# Fitting a nanobody to a strand and helix of a STAS domain

An exposed β-strand offers backbone hydrogen bonds to almost any partner, so selective recognition has to come from the side chains around it. On this STAS domain-containing protein from Nocardiaceae, the site combined a strand and a neighbouring helix, mixing charged groups that are costly to strip of water with hydrophobic ones that favor burial.

Every structure and binding outcome here was a prediction, with no affinity measurement behind it.

Target sequence: MPMSIATMDNAVRDDEAEFRLDTIVRSDGNNILRAFGELDMSTRAEFVHGLDRLAAVSSVVTIDLSEVSFVYSGVANAIVDATYTHPGKIVIHAPARSVRMVLDVLGAGDLFVDAPGS

Starting nanobody: QVQLVESGGGLVQPGGSLRLSCAASGFTFSKDAMNWVRQPPGKGLEWVSGINSKGSSRTYADSVEGRFTIIRDNDKKMVYLQMTSLKTEDTAVYYCARENLDDDDPEGEDYTVEGQGTQVTVSS

Predicted structure:
């Protein structure tokens, strides 16, 4: 297959082009941090910074992982650490079983606010 | 001299869509967070949405969540507000604003409105 430049441009990429944080500010202070894409070591710092900033001004933060395809254990550990920094403020919406299992193994299982599969 | 020029407003029916644009000059655009704020008729300014300097963190008021999308293009020095499912309550003059990035004040966002704004009217 020597010749098509157009097919080389379609090469499969395993990257994080869609990492994003959306924050929903609600009048009751129960704010939402919605993450998209993969939560890995390259995105950890921005995710943790966003979580810490939002938790500081919120009554409760829901970490919404419904659009997250992958959570590296280092990020899951950072979520658990944030619950000690912001006691009583952090809950998790994680409908995908694979994401819930990583969080549950690392001790975040009591933070879920949803039924599995929601 | 810092300039922010808003455009793209107009008259639309409920359920319609518009894309607002904000052209920026006179500062290092890629280093600043940017916001949209609006002023409904007879009311004060209401914050709508914000976006960090690289575009990876976006913040929305609950009233526009799921309907509006803030986007930036640092190469063109532009901020956009893609609005869909517009409601009569969205009628306002819309302004883009730089966020004062004094990180010593985590409780507040200071907004400087510098442009003339662009009118959005949602009416049957």
């Amino acid at each position: 297959m020597p010749m098509s430049i157009a097919t080389m441009d379609n090469a499969v990429r395993d990257d994080e082009a869609e990492f994003r944080l959306d924050t929903i500010v609600r009048s009751d202070g129960n704010n939402i941090l919605r993450a998209f894409g993969e939560l890995d070591m390259s995105t950890r710092a921005e995710f943790v910074h966003g979580l810490d900033r939002l938790a500081a001004v919120s009554s409760v933060v829901t970490i919404d992982l419904s659009e997250v395809s992958f959570v590296y254990s280092g990020v899951a550990n950072a979520i658990v650490d944030a619950t000690y920094t912001h006691p009583g403020k952090i809950v998790i919406h994680a409908p995908a079983r694979s994401v819930r299992m990583v969080l549950d193994v690392l001790g975040a299982g009591d933070l879920f606010v949803d039924a599995p599969g929601s | 001299q810092v300039q922010l020029v808003e455009s793209g407003g107009g008259l639309v029916q409920p359920g319609g869509s518009l894309r607002l644009s904000c052209a920026a000059s006179g500062f290092t655009f890629s280093k600043d967070a940017m916001n949209w704020v609006r002023q409904p008729p007879g009311k004060g300014l209401e914050w709508v949405s914000g976006i960090n300097s690289k575009g990876s963190s976006r913040t929305y008021a609950d009233s526009v969540e799921g309907r509006f999308t803030i986007i930036r293009d640092n190469d063109k020095k532009m901020v956009y507000l893609q609005m869909t499912s517009l409601k009569t309550e969205d009628t306002a003059v819309y302004y883009c604003a730089r966020e004062n990035l004094d990180d010593d004040d985590p409780e507040g966002e200071d907004y400087t409105v510098e442009g003339q704004g662009t009118q959005v009217t949602v009416s049957s």

Numbering runs sequentially along each chain and follows no antibody scheme. Each round made one change to the parent, meaning the best design up to that point.

## 1. Ser56→Gly

Binder Ser56, in CDR2, paired its backbone with target Leu21 and hydrogen-bonded to target Glu46. Glycine scored below the parent and was dropped. The variant could not be placed reliably, perhaps because glycine removed the hydroxyl and loosened the pairing segment.

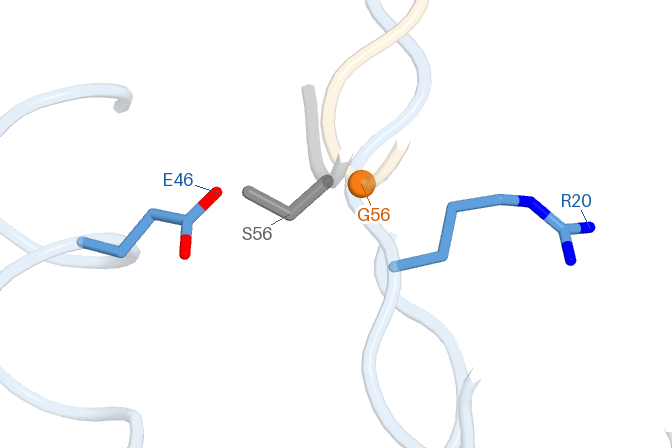
Ser56→Gly, with the old side chain in gray, the new residue in orange, and target Arg20 and Glu46 in blue. In every panel, a dashed line is a polar contact in that particular model; the text counts only contacts that most of the models share.

## 2. Arg58→Tyr

Binder Arg58 made backbone hydrogen bonds with target Leu21 and Thr23, and lay against target Arg20 despite their shared charge. Tyrosine underperformed in silico, so arginine stayed. No dependable binding mode emerged, suggesting that arginine offered something that outweighed the repulsion.

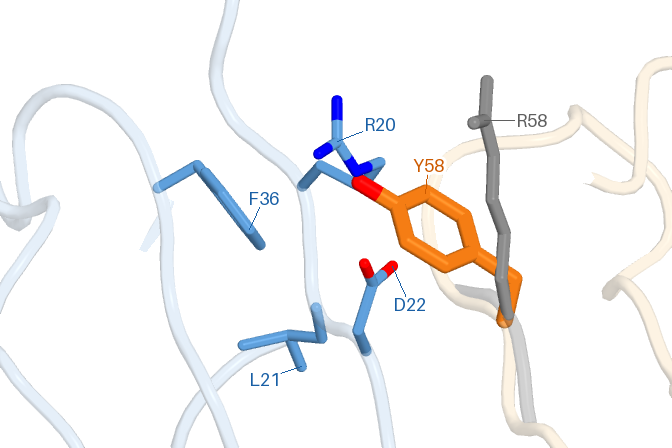
Arg58→Tyr overlaid on the parent's pose, near target Arg20, Leu21 and Asp22.

## 3. Ser56→Tyr

This change replaced the serine bonded to target Leu21 and Glu46 with an aromatic residue. It was predicted to boost binding and became the parent. Tyr56 kept the backbone pairing and rested against target Glu46, although binder Lys54 lost its salt bridge to that glutamate. The ring's broader surface probably more than repaid the loss.

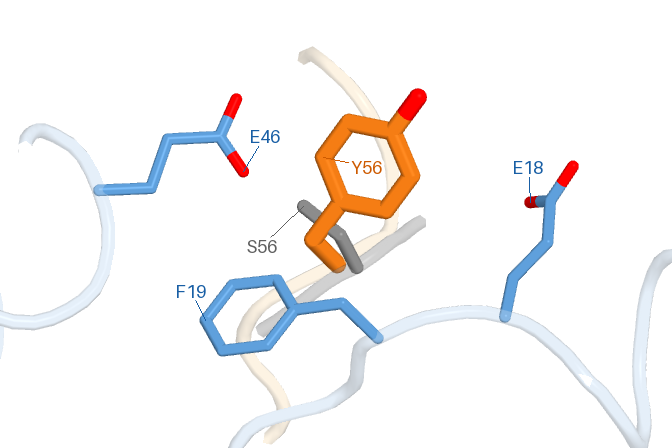
Ser56→Tyr beside target Glu18, Phe19 and Glu46.

## 4. Tyr56→Glu

Glutamate replaced the ring lying against target Glu46. The variant scored far below the parent and was discarded. It had no trustworthy pose, plausibly because the change both removed packing and brought two carboxylates together.

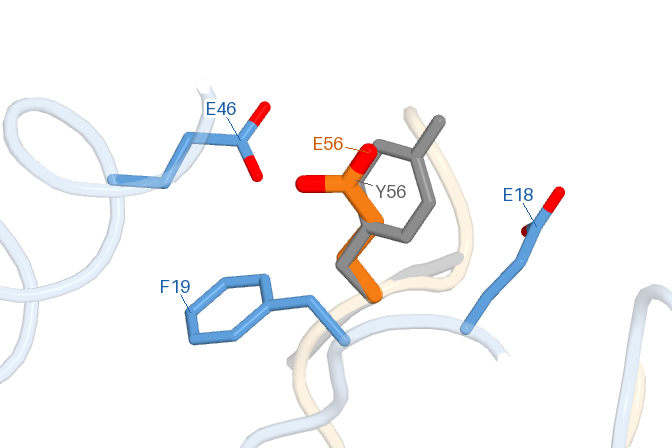
Tyr56→Glu overlaid on the parent's pose, with target Glu18, Phe19 and Glu46.

## 5. Thr59→Lys

Binder Thr59 sat against target Thr23, midway along the paired strands. Lysine was predicted to diminish binding sharply, so threonine remained. The modelled complex became uncertain. A long, charged side chain may have fitted poorly where a compact, strand-favoring one had been.

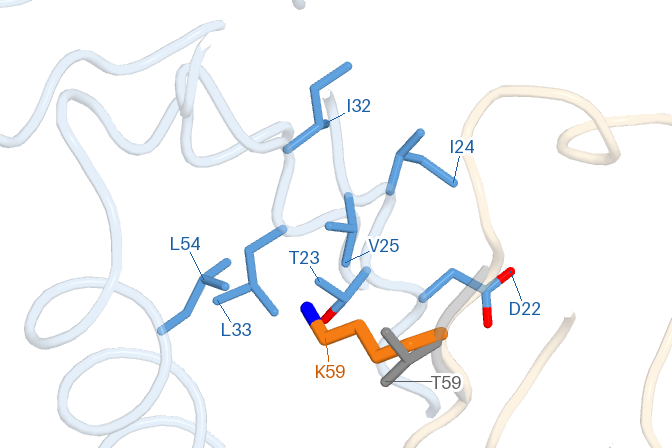
Thr59→Lys superposed on the parent's pose, near target Thr23, Val25 and Leu33.

## 6. Tyr56→Lys

A positive charge took the place of the tyrosine touching target Glu46. Lysine underperformed in silico and was not kept. The pose shifted, the backbone bond to target Leu21 survived, and binder Arg58 gained contact with target Asp22. Lysine formed no salt bridge with target Glu46, so it apparently gave up the ring's packing for little return.

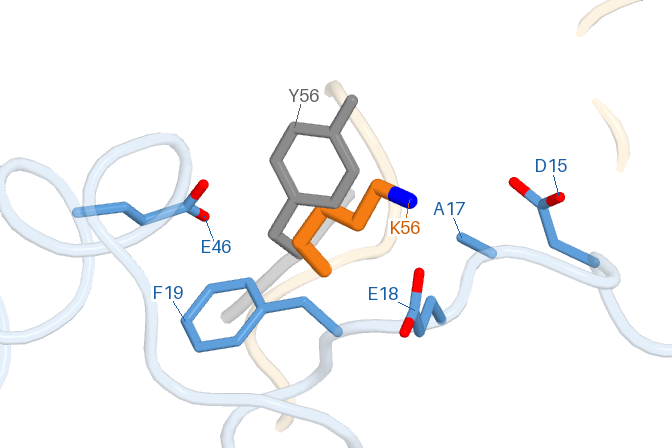
Tyr56→Lys with target Glu18, Phe19 and Glu46.

## 7. Glu107→Leu

Binder Glu107, in CDR3, had no consistent contact with the target. Leucine scored far above the parent and was carried forward. The pose shifted, and Leu107 met target Val25 on the strand and Val57 on the helix. Covering these hydrophobic side chains, a task ill suited to a carboxylate, probably drove the gain.

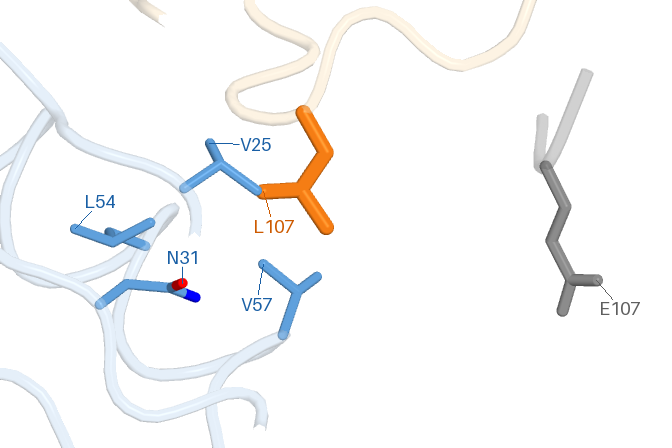
Glu107→Leu near target Val25, Leu54 and Val57, with the earlier binder overlaid on the new pose.

## 8. Pro106→Ser

Binder Pro106 leaned on Arg53 of the target helix. Serine scored about level with the parent, which was retained. Ser106 made no lasting contact, but among other adjustments binder Asp105 gained packing and a salt bridge with target Arg53, possibly compensating.

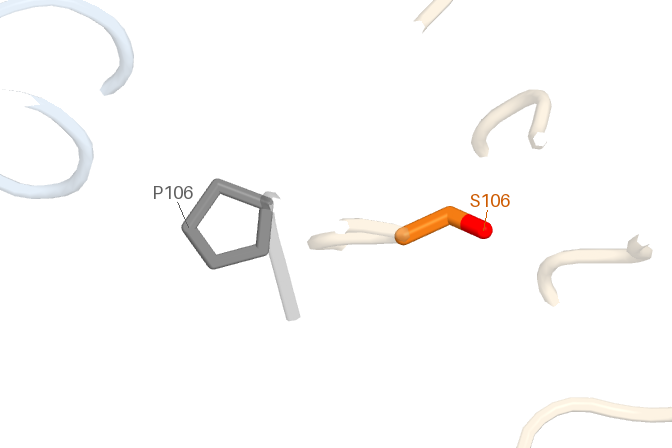
Pro106→Ser with the earlier binder overlaid on the new pose and no target residue close enough to draw.

## 9. Asp104→Phe

Binder Asp104 held target Arg53 through a salt bridge and a backbone hydrogen bond. Phenylalanine left predicted binding essentially unchanged and was not adopted. The backbone bond persisted, the salt bridge disappeared, and binder Tyr60 picked up contact with target Asp22. That ion pair may have been worth little, as is common near solvent.

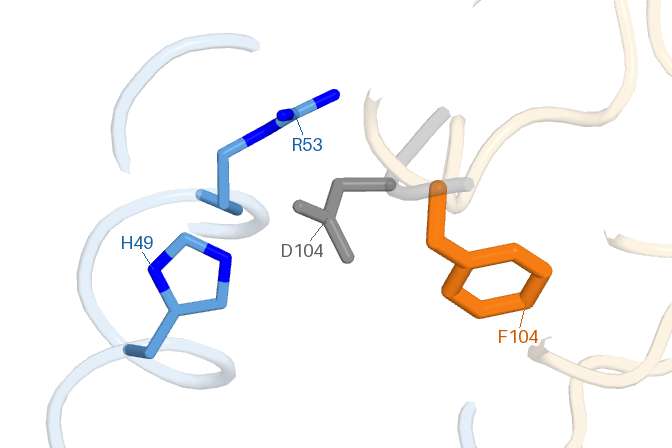
Asp104→Phe beside target His49 and Arg53.

## 10. Ser57→Lys

Binder Ser57, between two backbone-paired residues, only grazed target Leu21. Lysine underperformed heavily in silico, leaving the parent in place. No convincing docking arrangement remained. Serine's faint contact did not explain this, though there may have been room only for a small residue.

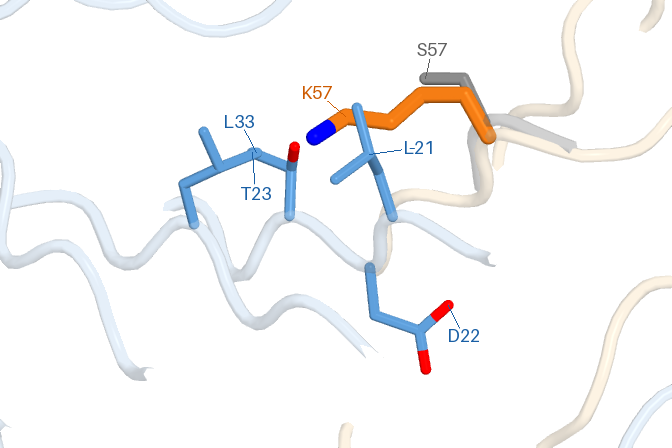
Ser57→Lys overlaid on the parent's pose, near target Leu21, Thr23 and Leu33.

## 11. Asp105→Phe

In the parent's CDR3, Asp105 just brushed target Arg53. Phenylalanine outperformed it in silico and joined the parent. The ring lay across target Gly50, Arg53 and Leu54. Glycine leaves an opening on a helix surface, which the larger side chain could probably reach more easily.

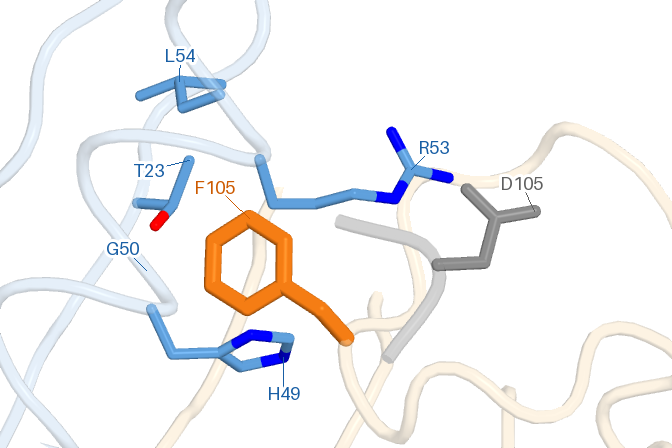
Asp105→Phe near target Gly50, Arg53 and Leu54, with the earlier binder overlaid on the new pose.

## 12. Asp32→Ser

Binder Asp32, in CDR1, had no regular partner on the target. Serine scored much the same, and the parent stood. It made no stable contact either, consistent with a position outside the interface.

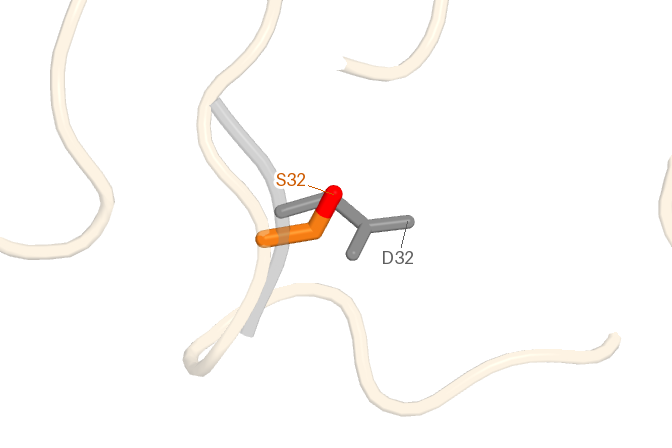
Asp32→Ser, with no target residue near enough to show.

## 13. Phe105→Glu

An acid replaced the ring covering target Gly50, Arg53 and Leu54. The two designs performed comparably in silico, and phenylalanine stayed. Glu105 lay against target His49 and Arg53. Since glutamate matched phenylalanine where the shorter aspartate had not, reach may have mattered more than aromatic character.

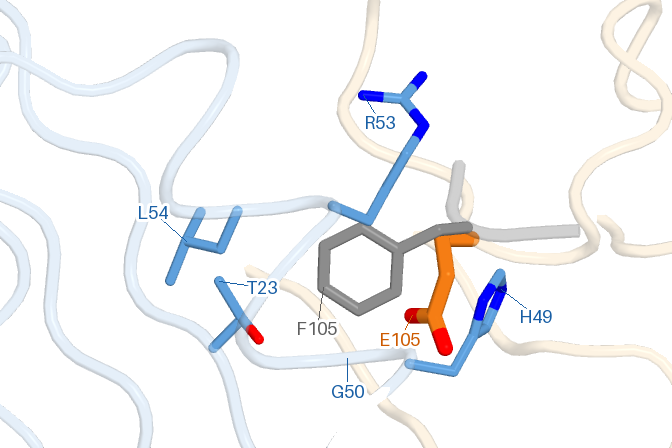
Phe105→Glu with target His49, Gly50, Arg53 and Leu54.

## 14. Glu109→Gln

Binder Glu109, further along CDR3, formed a salt bridge with target Arg53. The neutral amide made no appreciable difference to predicted binding and was not retained. Gln109 lost the bridge and only skimmed target Val57, suggesting that this charge pair was also dispensable.

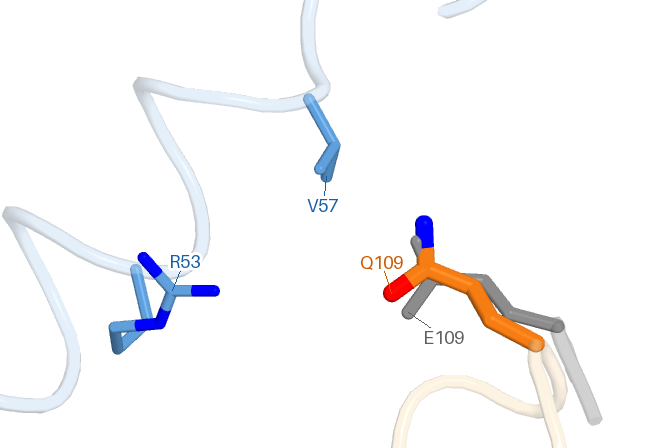
Glu109→Gln beside target Arg53 and Val57.

## 15. Arg58→Ser

This change shortened the binder side chain lying along target Arg20, within the paired strand. Serine scored far below the parent and was rejected. The nanobody's placement became unreliable, perhaps because the long side chain had helped hold the strands in register.

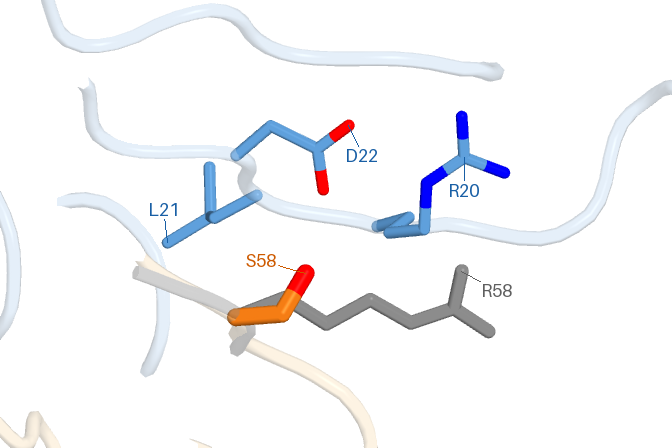
Arg58→Ser superposed on the parent's pose, with target Arg20, Leu21 and Asp22.

## 16. Arg58→Leu

A branched hydrocarbon replaced the same arginine next to target Arg20. It was predicted to diminish binding greatly, so the parent was kept. Leu58 still touched target Arg20 and paired with target Leu21 and Thr23, so the contacts did not explain the drop. With tyrosine and serine also losing, arginine's length and stackable guanidinium group may have mattered.

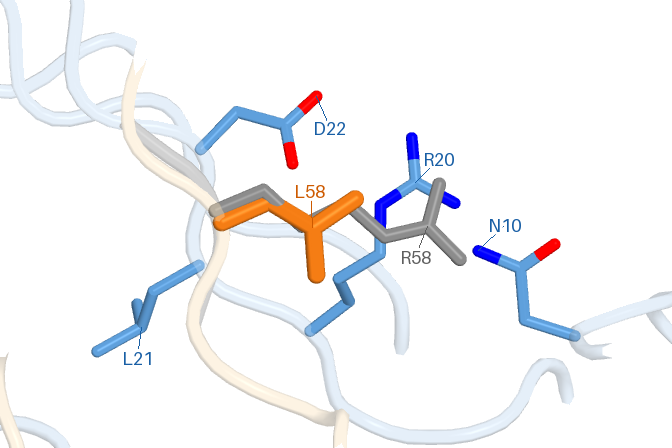
Arg58→Leu near target Arg20, Leu21 and Asp22.

## The best design and what the predictions favored

The best design carried Ser56→Tyr, Glu107→Leu and Asp105→Phe, and it scored far above the start with a confidently modelled interface.

Final nanobody: QVQLVESGGGLVQPGGSLRLSCAASGFTFSKDAMNWVRQPPGKGLEWVSGINSKGYSRTYADSVEGRFTIIRDNDKKMVYLQMTSLKTEDTAVYYCARENLDDDFPLGEDYTVEGQGTQVTVSS

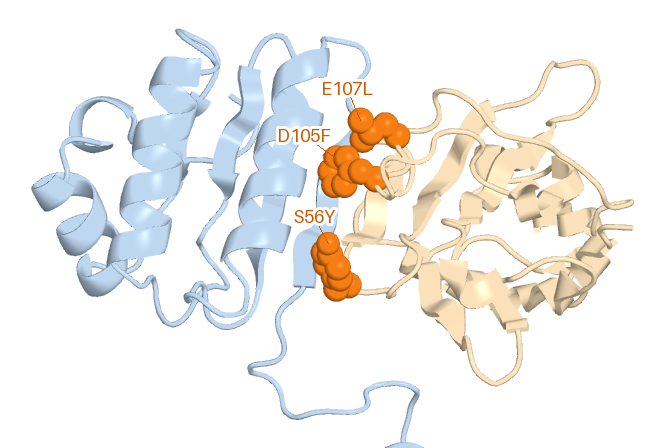
The final complex, with the target in pale blue, the binder in pale orange and the changed side chains as orange spheres.

The predictions favored an intact backbone pairing of binder Tyr56, Arg58, Tyr60 and Asp62 with target Leu21, Thr23 and Val25. Binder position 56 did best with tyrosine, which covered target Phe19 and Glu46, while 57 to 59 did best as serine, arginine and threonine. Binder Trp47 touched target Val25, and binder Asp62 and Glu65 formed salt bridges with target Arg26 and Arg34 respectively, but these positions were never varied.

Against the helix, the predictions favored a hydrophobic residue at binder position 107, whose leucine finally rested on target Leu54, and a side chain at 105 long enough to pack against target Arg53. Individual salt bridges from binder 104 or 109 to that arginine appeared optional. The changes to avoid all lay in the binder's pairing segment: glycine or either charge at 56, lysine at 57 or 59, and any of the tested replacements for Arg58.